# Interface mutations in an antibody Fv designed against ferredoxin-thioredoxin reductase

The binder covers a surface of helices and loops on the catalytic chain of ferredoxin-thioredoxin reductase from Sargassaceae, where nonpolar side chains lie alongside lysines and glutamates. All structures and outcomes described here are predicted by computation, and none has been checked in the laboratory.

Target sequence: MTLKKSESFYDCIKAMQQFAETYAKQTNTFFSLDPSITSIIITGLATYKDRYKVPLCPCRNYHNEEAEIELNYWICPCISMRERKECHCKLFVQPTESYASKSQKISLDTIYKNL

Starting Fv: VH: EVQLVESGGGLVQPGGSLRLSCAASGFAFSNHGMNWVRQAPGKGLEWVGEIKSKPDGYTTHYAESVKGRFTISRDDSKNSLYLQMNSLKTEDTAVYYCARKLGPAEAFVKKLRKGNPWGQGTTVTVSS VL: DIVMTQTPLSLSVTPGQPASISCKSSQSLQDMYGNTLLNWVLQKPGQSPQRLIYEASNRDSGVPDRFSGSGSGTDFTLKISRVEAEDVGVYYCMQSLGRPTFGQGTKLEIK

Numbering is sequential along each chain and follows no antibody scheme. Binder residues carry the prefix VH or VL, and unprefixed residues belong to the target.

In the starting design, CDR-L1 sets VL Y33 among M16, F19, K49, P55, I75 and C76, with VL M32 against F19 and P77. CDR-H3 lies along Y52, K53, V54, E66 and I69, and VH K111 forms a salt bridge with E70. Each trial mutates the running best and is compared with it.

## CDR-H3 beside Y52, E66 and I69

In trial 1, VH F108L is predicted to bind worse. The phenylalanine rests against Y52, E66 and I69, whereas the leucine variant cannot be placed reliably on the target. A flat ring probably covers this surface better than a smaller, branched side chain.

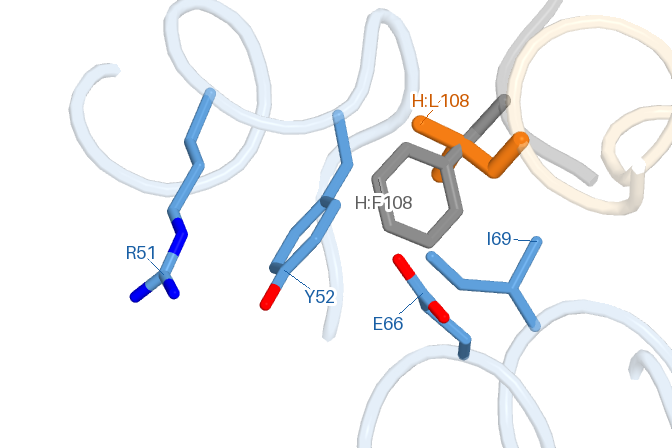
VH F108L near Y52, E66 and I69, with the old side chain in gray, the new one in orange and target residues in blue. Throughout, dashed lines are the polar contacts of just the one model drawn; the text follows the consensus of the predictions, so the two can differ.

Trial 2 combines VH F108Y with VL G34D in CDR-L1 and comes out about level in the prediction. Tyrosine keeps the ring's contacts with Y52, E66 and I69. The glycine only grazes K49 and the aspartate only grazes A15, while VL M32 loses contact with P77. The starting design remains the running best.

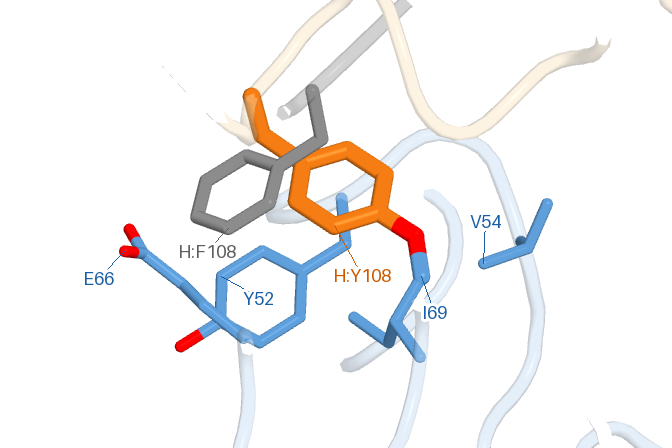
VH F108Y with Y52, V54, E66 and I69.

VH P55D and VH F108V, paired in trial 3, are expected to reduce affinity. The proline, in CDR-H2, originally lies against Y73, and the variant's binding position is uncertain. Either a charge beside Y73 or the loss of the CDR-H3 ring could be responsible.

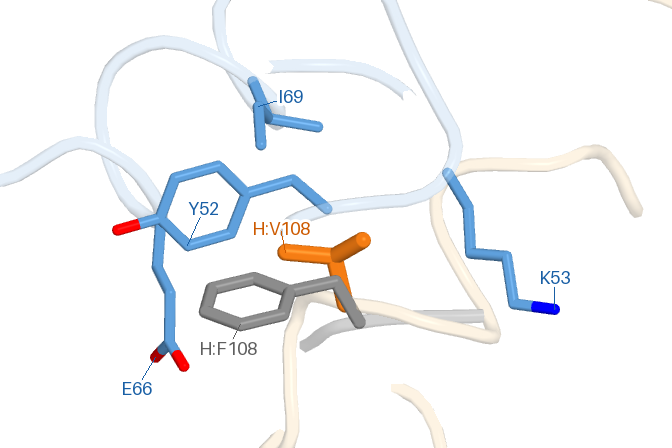
VH F108V with Y52, K53, E66 and I69.

## CDR-L1 around F19 and K49

Trial 4 introduces VL Y33G and VL N58L and comes out far behind in the prediction. Besides its packing, the tyrosine hydrogen-bonds to the backbone of C76 and, through its own backbone, to K49. The asparagine, in CDR-L2, has no consistent target contact. Removal of the ring is therefore the likelier cause, although the variant yields no dependable structure.

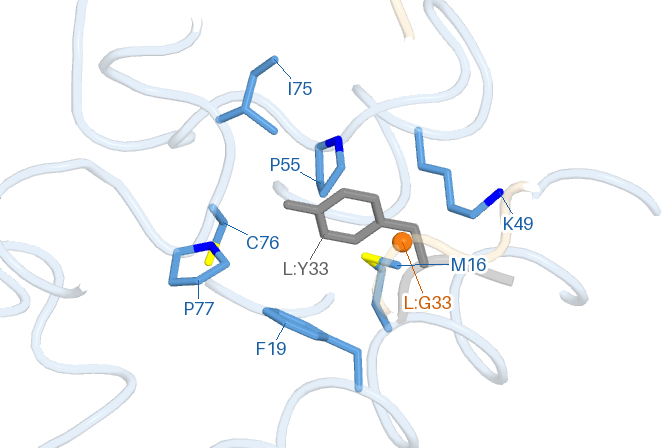
VL Y33G, overlaid on the earlier design's pose, among M16, F19, K49, P55 and C76.

VL G34Y, in trial 5, is predicted to bind worse. The glycine's faint contact with K49 does not explain this, and the new contacts are unresolved. The loop may lack room for a bulky ring here.

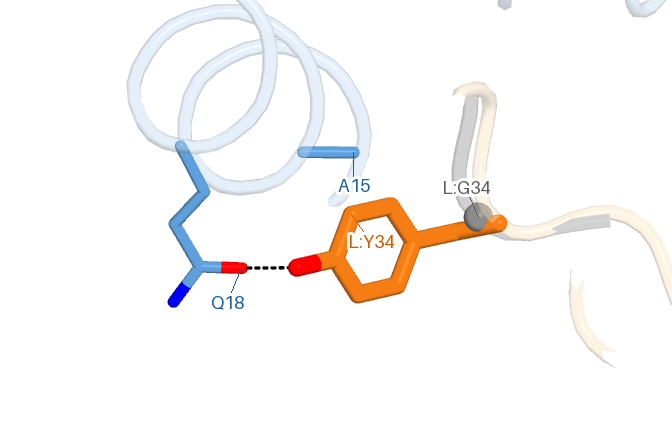
VL G34Y near A15 and Q18.

With VH V109I and VL N35I, trial 6 falls behind in the prediction. The valine only brushes E66 and E70, but the asparagine hydrogen-bonds to K49 and the backbone of K53. No reliable arrangement emerges for the variant. An isoleucine side chain cannot form hydrogen bonds, which points to the VL mutation without isolating it.

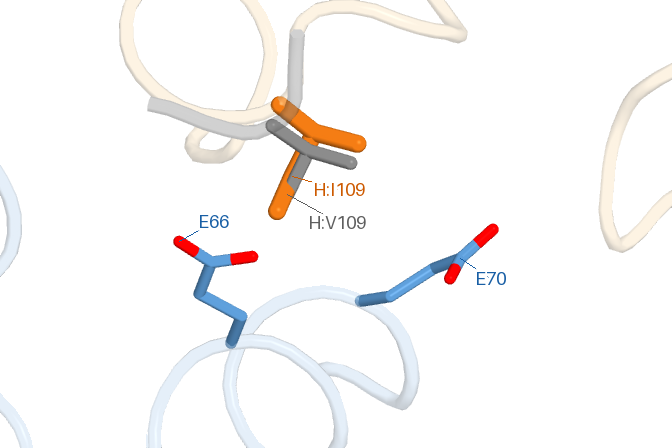
VH V109I beside E66 and E70.

## The loops facing K53, V54 and P55

In trial 7, VH A105G in CDR-H3 is expected to enhance affinity, and it enters the running best. Alanine sits against I69, whereas glycine only skims V54 and I69. VL M32 also loses P77, and VL N35 loses its bond to the K53 backbone. These contacts do not account for the gain; glycine may allow a more favorable loop conformation.

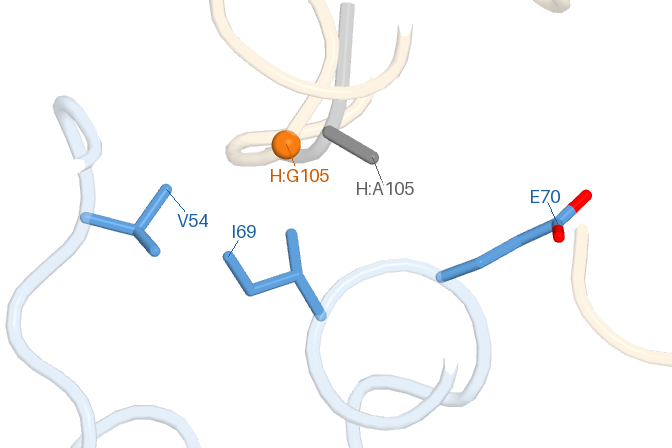
VH A105G with V54, I69 and E70.

Trial 8, carrying VH P55I and VL Y33I, is predicted to bind far worse. It replaces the proline against Y73 and the tyrosine bonded to the C76 backbone, leaving the complex poorly defined. Isoleucine offers neither a ring nor a side-chain hydrogen-bond donor, a plausible loss in CDR-L1, though the VH mutation may contribute.

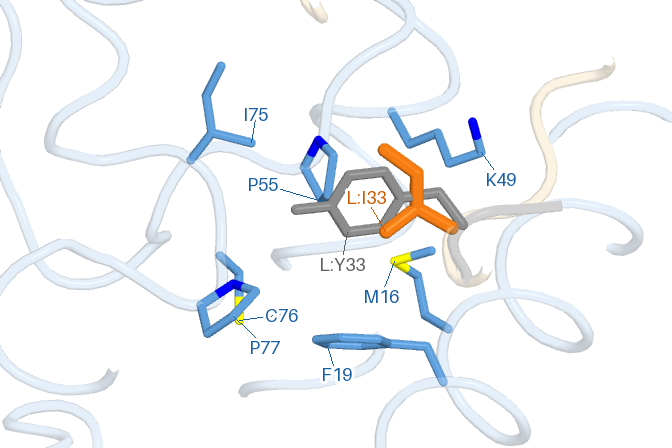
VL Y33I among M16, F19, P55, I75 and C76.

VL N35W alone puts trial 9 far behind in the prediction. The asparagine hydrogen-bonds to K49 in the running best, and the tryptophan variant has no trustworthy placement. Together with trial 6, this suggests that a compact polar side chain suits the spot beside the lysine.

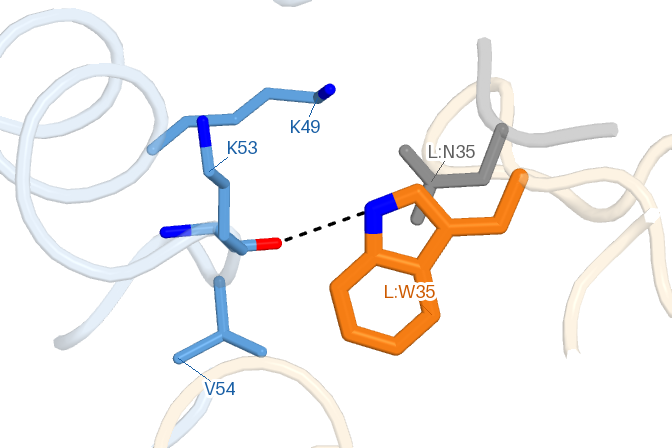
VL N35W with K49, K53 and V54.

## CDR-H3 from K53 to E70

Trial 10 pairs VH A107S with VH F108W and is expected to reduce affinity sharply. The alanine lies against K53 and the phenylalanine against Y52, E66 and I69, but their replacements cannot be located with confidence. Tryptophan may be too large, or serine may suit the lysine's hydrocarbon stem less well than alanine.

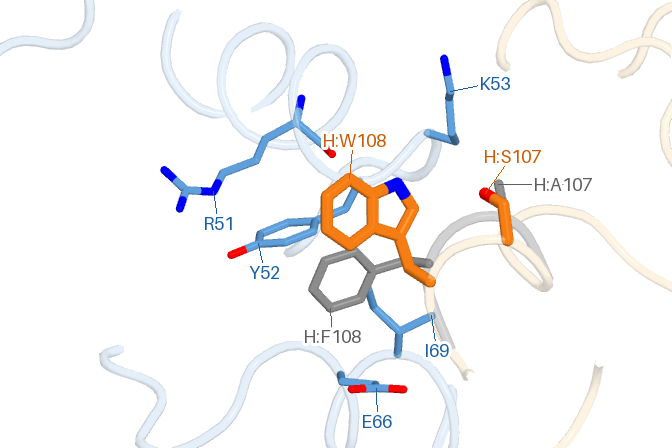
VH A107S and VH F108W near Y52, K53, E66 and I69.

In trial 11, VH F108Y and VH L112F come out ahead in the prediction, and both are carried forward. Tyrosine preserves the packing against Y52, E66 and I69, while the new phenylalanine rests on E70, which leucine hardly reaches. VH V109 and VH K111 also settle against E70, and VH N31 gains a hydrogen bond to the L71 backbone. Since VH F108Y also appears in the level trial 2, better coverage of E70 through VH L112F is the likelier source, although neither mutation is tested alone.

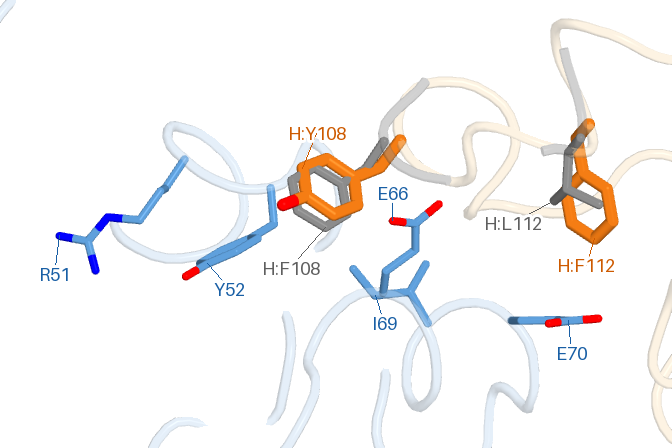
VH F108Y and VH L112F with Y52, E66, I69 and E70.

## The patch around I75 and C76

VH P104I with VL Y33W, in trial 12, is predicted to bind far worse. The proline, in CDR-H3, contacts I75, and the tyrosine lies against M16, F19, P55 and C76. The variant's geometry is uncertain, so lost proline rigidity cannot be separated from added ring bulk as a cause.

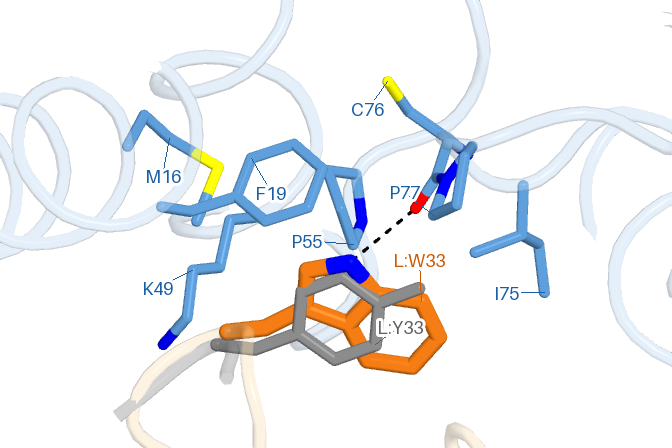
VL Y33W among M16, F19, P55, I75 and C76.

Trial 13 makes the single mutation VL Y33F and comes out far behind in the prediction. Phenylalanine keeps the ring but lacks the hydroxyl, the probable donor to the C76 backbone. Although no reliable complex is obtained, the result suggests that ring packing alone is insufficient here.

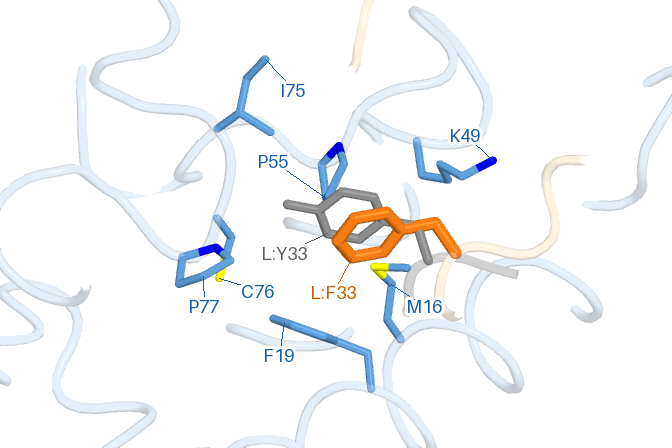
VL Y33F with M16, F19, K49, P55 and C76.

In trial 14, VH E106Q and VL Y33W are predicted to bind better, and both join the running best. The glutamate has no stable contact, whereas glutamine hydrogen-bonds to the E70 backbone and removes a negative charge near this acidic residue. Tryptophan keeps M16, F19, P55 and the bond to the C76 backbone, presumably through its ring NH. It trades packing on C76 and the backbone bond to K49 for packing against K49, V54 and I75.

Elsewhere, VH Y108 reaches K53. In CDR-H1, VH N31 and VH H32 engage E70, while VH A28 releases it and VH N31 loses its bond to L71. Tryptophan can evidently be accommodated, which makes VH P104I the stronger suspect in trial 12.

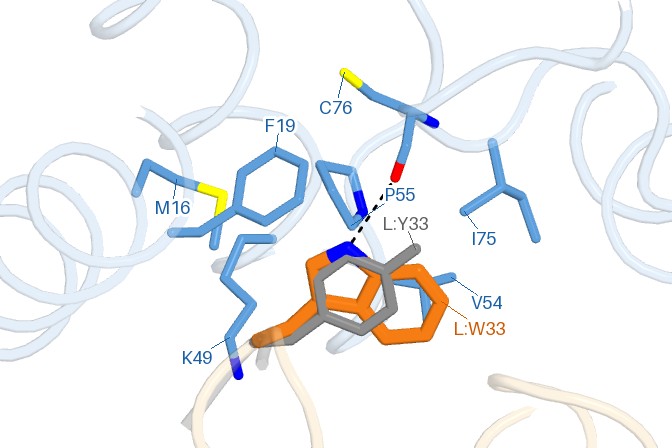
VL Y33W with M16, F19, K49, V54, P55, I75 and C76.

## CDR-H3 along E66 to N72

VH Q106V, in trial 15, is expected to reduce affinity greatly. Valine cannot keep glutamine's bond to the E70 backbone and makes only glancing contact with I69 and E70. The bond from VH H32 to E70 also disappears, suggesting that glutamine supports the neighboring polar contact as well.

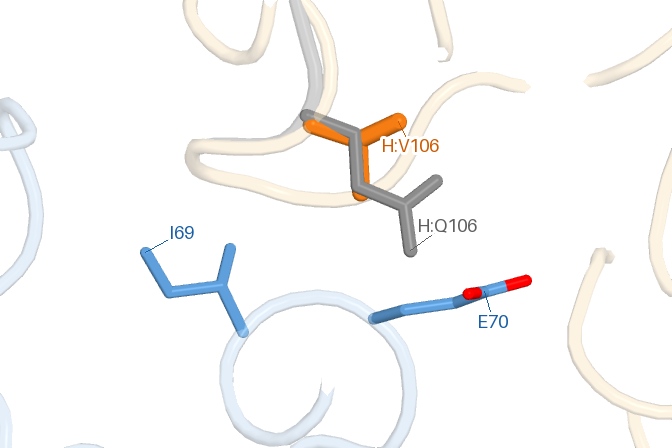
VH Q106V beside I69 and E70.

Trial 16 combines VH V109S with VL W33Y and lands far behind in the prediction. Valine now lies against E66 and I69, whereas serine makes no lasting contact, and VH N31 and VH H32 both lose E70. Tyrosine retains most of tryptophan's packing and the C76 bond, so the serine is the more probable cause.

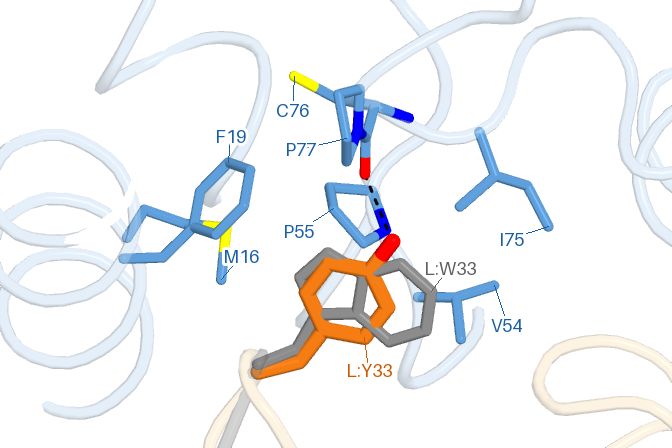
VL W33Y among M16, F19, V54, P55, I75 and C76.

In trial 17, VH P104F and VH V109S are predicted to bind far worse. Phenylalanine leans on N72, replacing proline's light contacts with V54, I69, N72 and I75, and VH Y108 gains V54. Serine, however, scarcely reaches E66, and CDR-H1 loses contacts with E70 and L71. The resemblance to trial 16 implicates the shared VH V109S without clearing the phenylalanine.

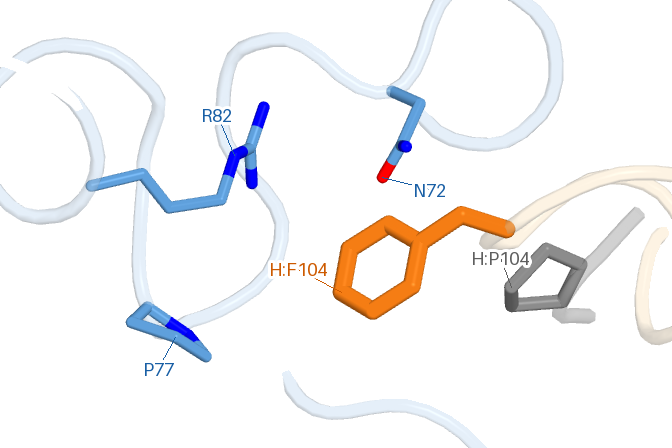
VH P104F near N72, P77 and R82, with the old binder overlaid on the new pose.

## The whole interface

The best design overall is that of trial 14, which carries VH A105G, VH E106Q, VH F108Y, VH L112F and VL Y33W. It is predicted to bind far better than the starting design, and its interface is modelled with confidence.

Final Fv: VH: EVQLVESGGGLVQPGGSLRLSCAASGFAFSNHGMNWVRQAPGKGLEWVGEIKSKPDGYTTHYAESVKGRFTISRDDSKNSLYLQMNSLKTEDTAVYYCARKLGPGQAYVKKFRKGNPWGQGTTVTVSS VL: DIVMTQTPLSLSVTPGQPASISCKSSQSLQDMWGNTLLNWVLQKPGQSPQRLIYEASNRDSGVPDRFSGSGSGTDFTLKISRVEAEDVGVYYCMQSLGRPTFGQGTKLEIK

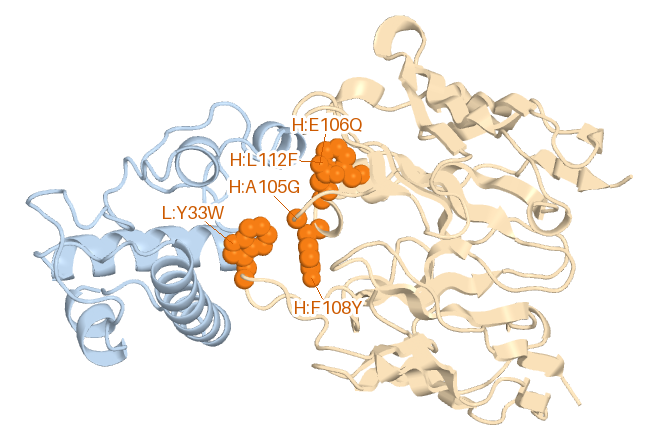
The final complex, with the target in pale blue, the binder in pale orange and side chains that differ from the start as orange spheres.

On the patch around M16, F19 and P55, the predictions favor an aromatic residue at VL 33 that can also donate a hydrogen bond to the C76 backbone: tryptophan, as in the best design, or tyrosine. Beside it, they favor a compact polar asparagine at VL 35 for K49 and K53.

Along the acidic helix, they favor glutamine at VH 106 to bond with the E70 backbone, valine at VH 109 against E66 and I69, and phenylalanine at VH 112 over E70, supported by VH N31 and VH H32. Phenylalanine or tyrosine suits VH 108, with glycine at VH 105 and proline retained at VH 104.

The predictions disfavor losing the donor at VL 33, bulky rings at VL 34 or VL 35, and branched aliphatic residues at VH 106 or VH 108. Tryptophan at VH 108, serine at VH 109 and larger residues at VH 104 also appear best avoided, though that evidence comes only from paired mutations.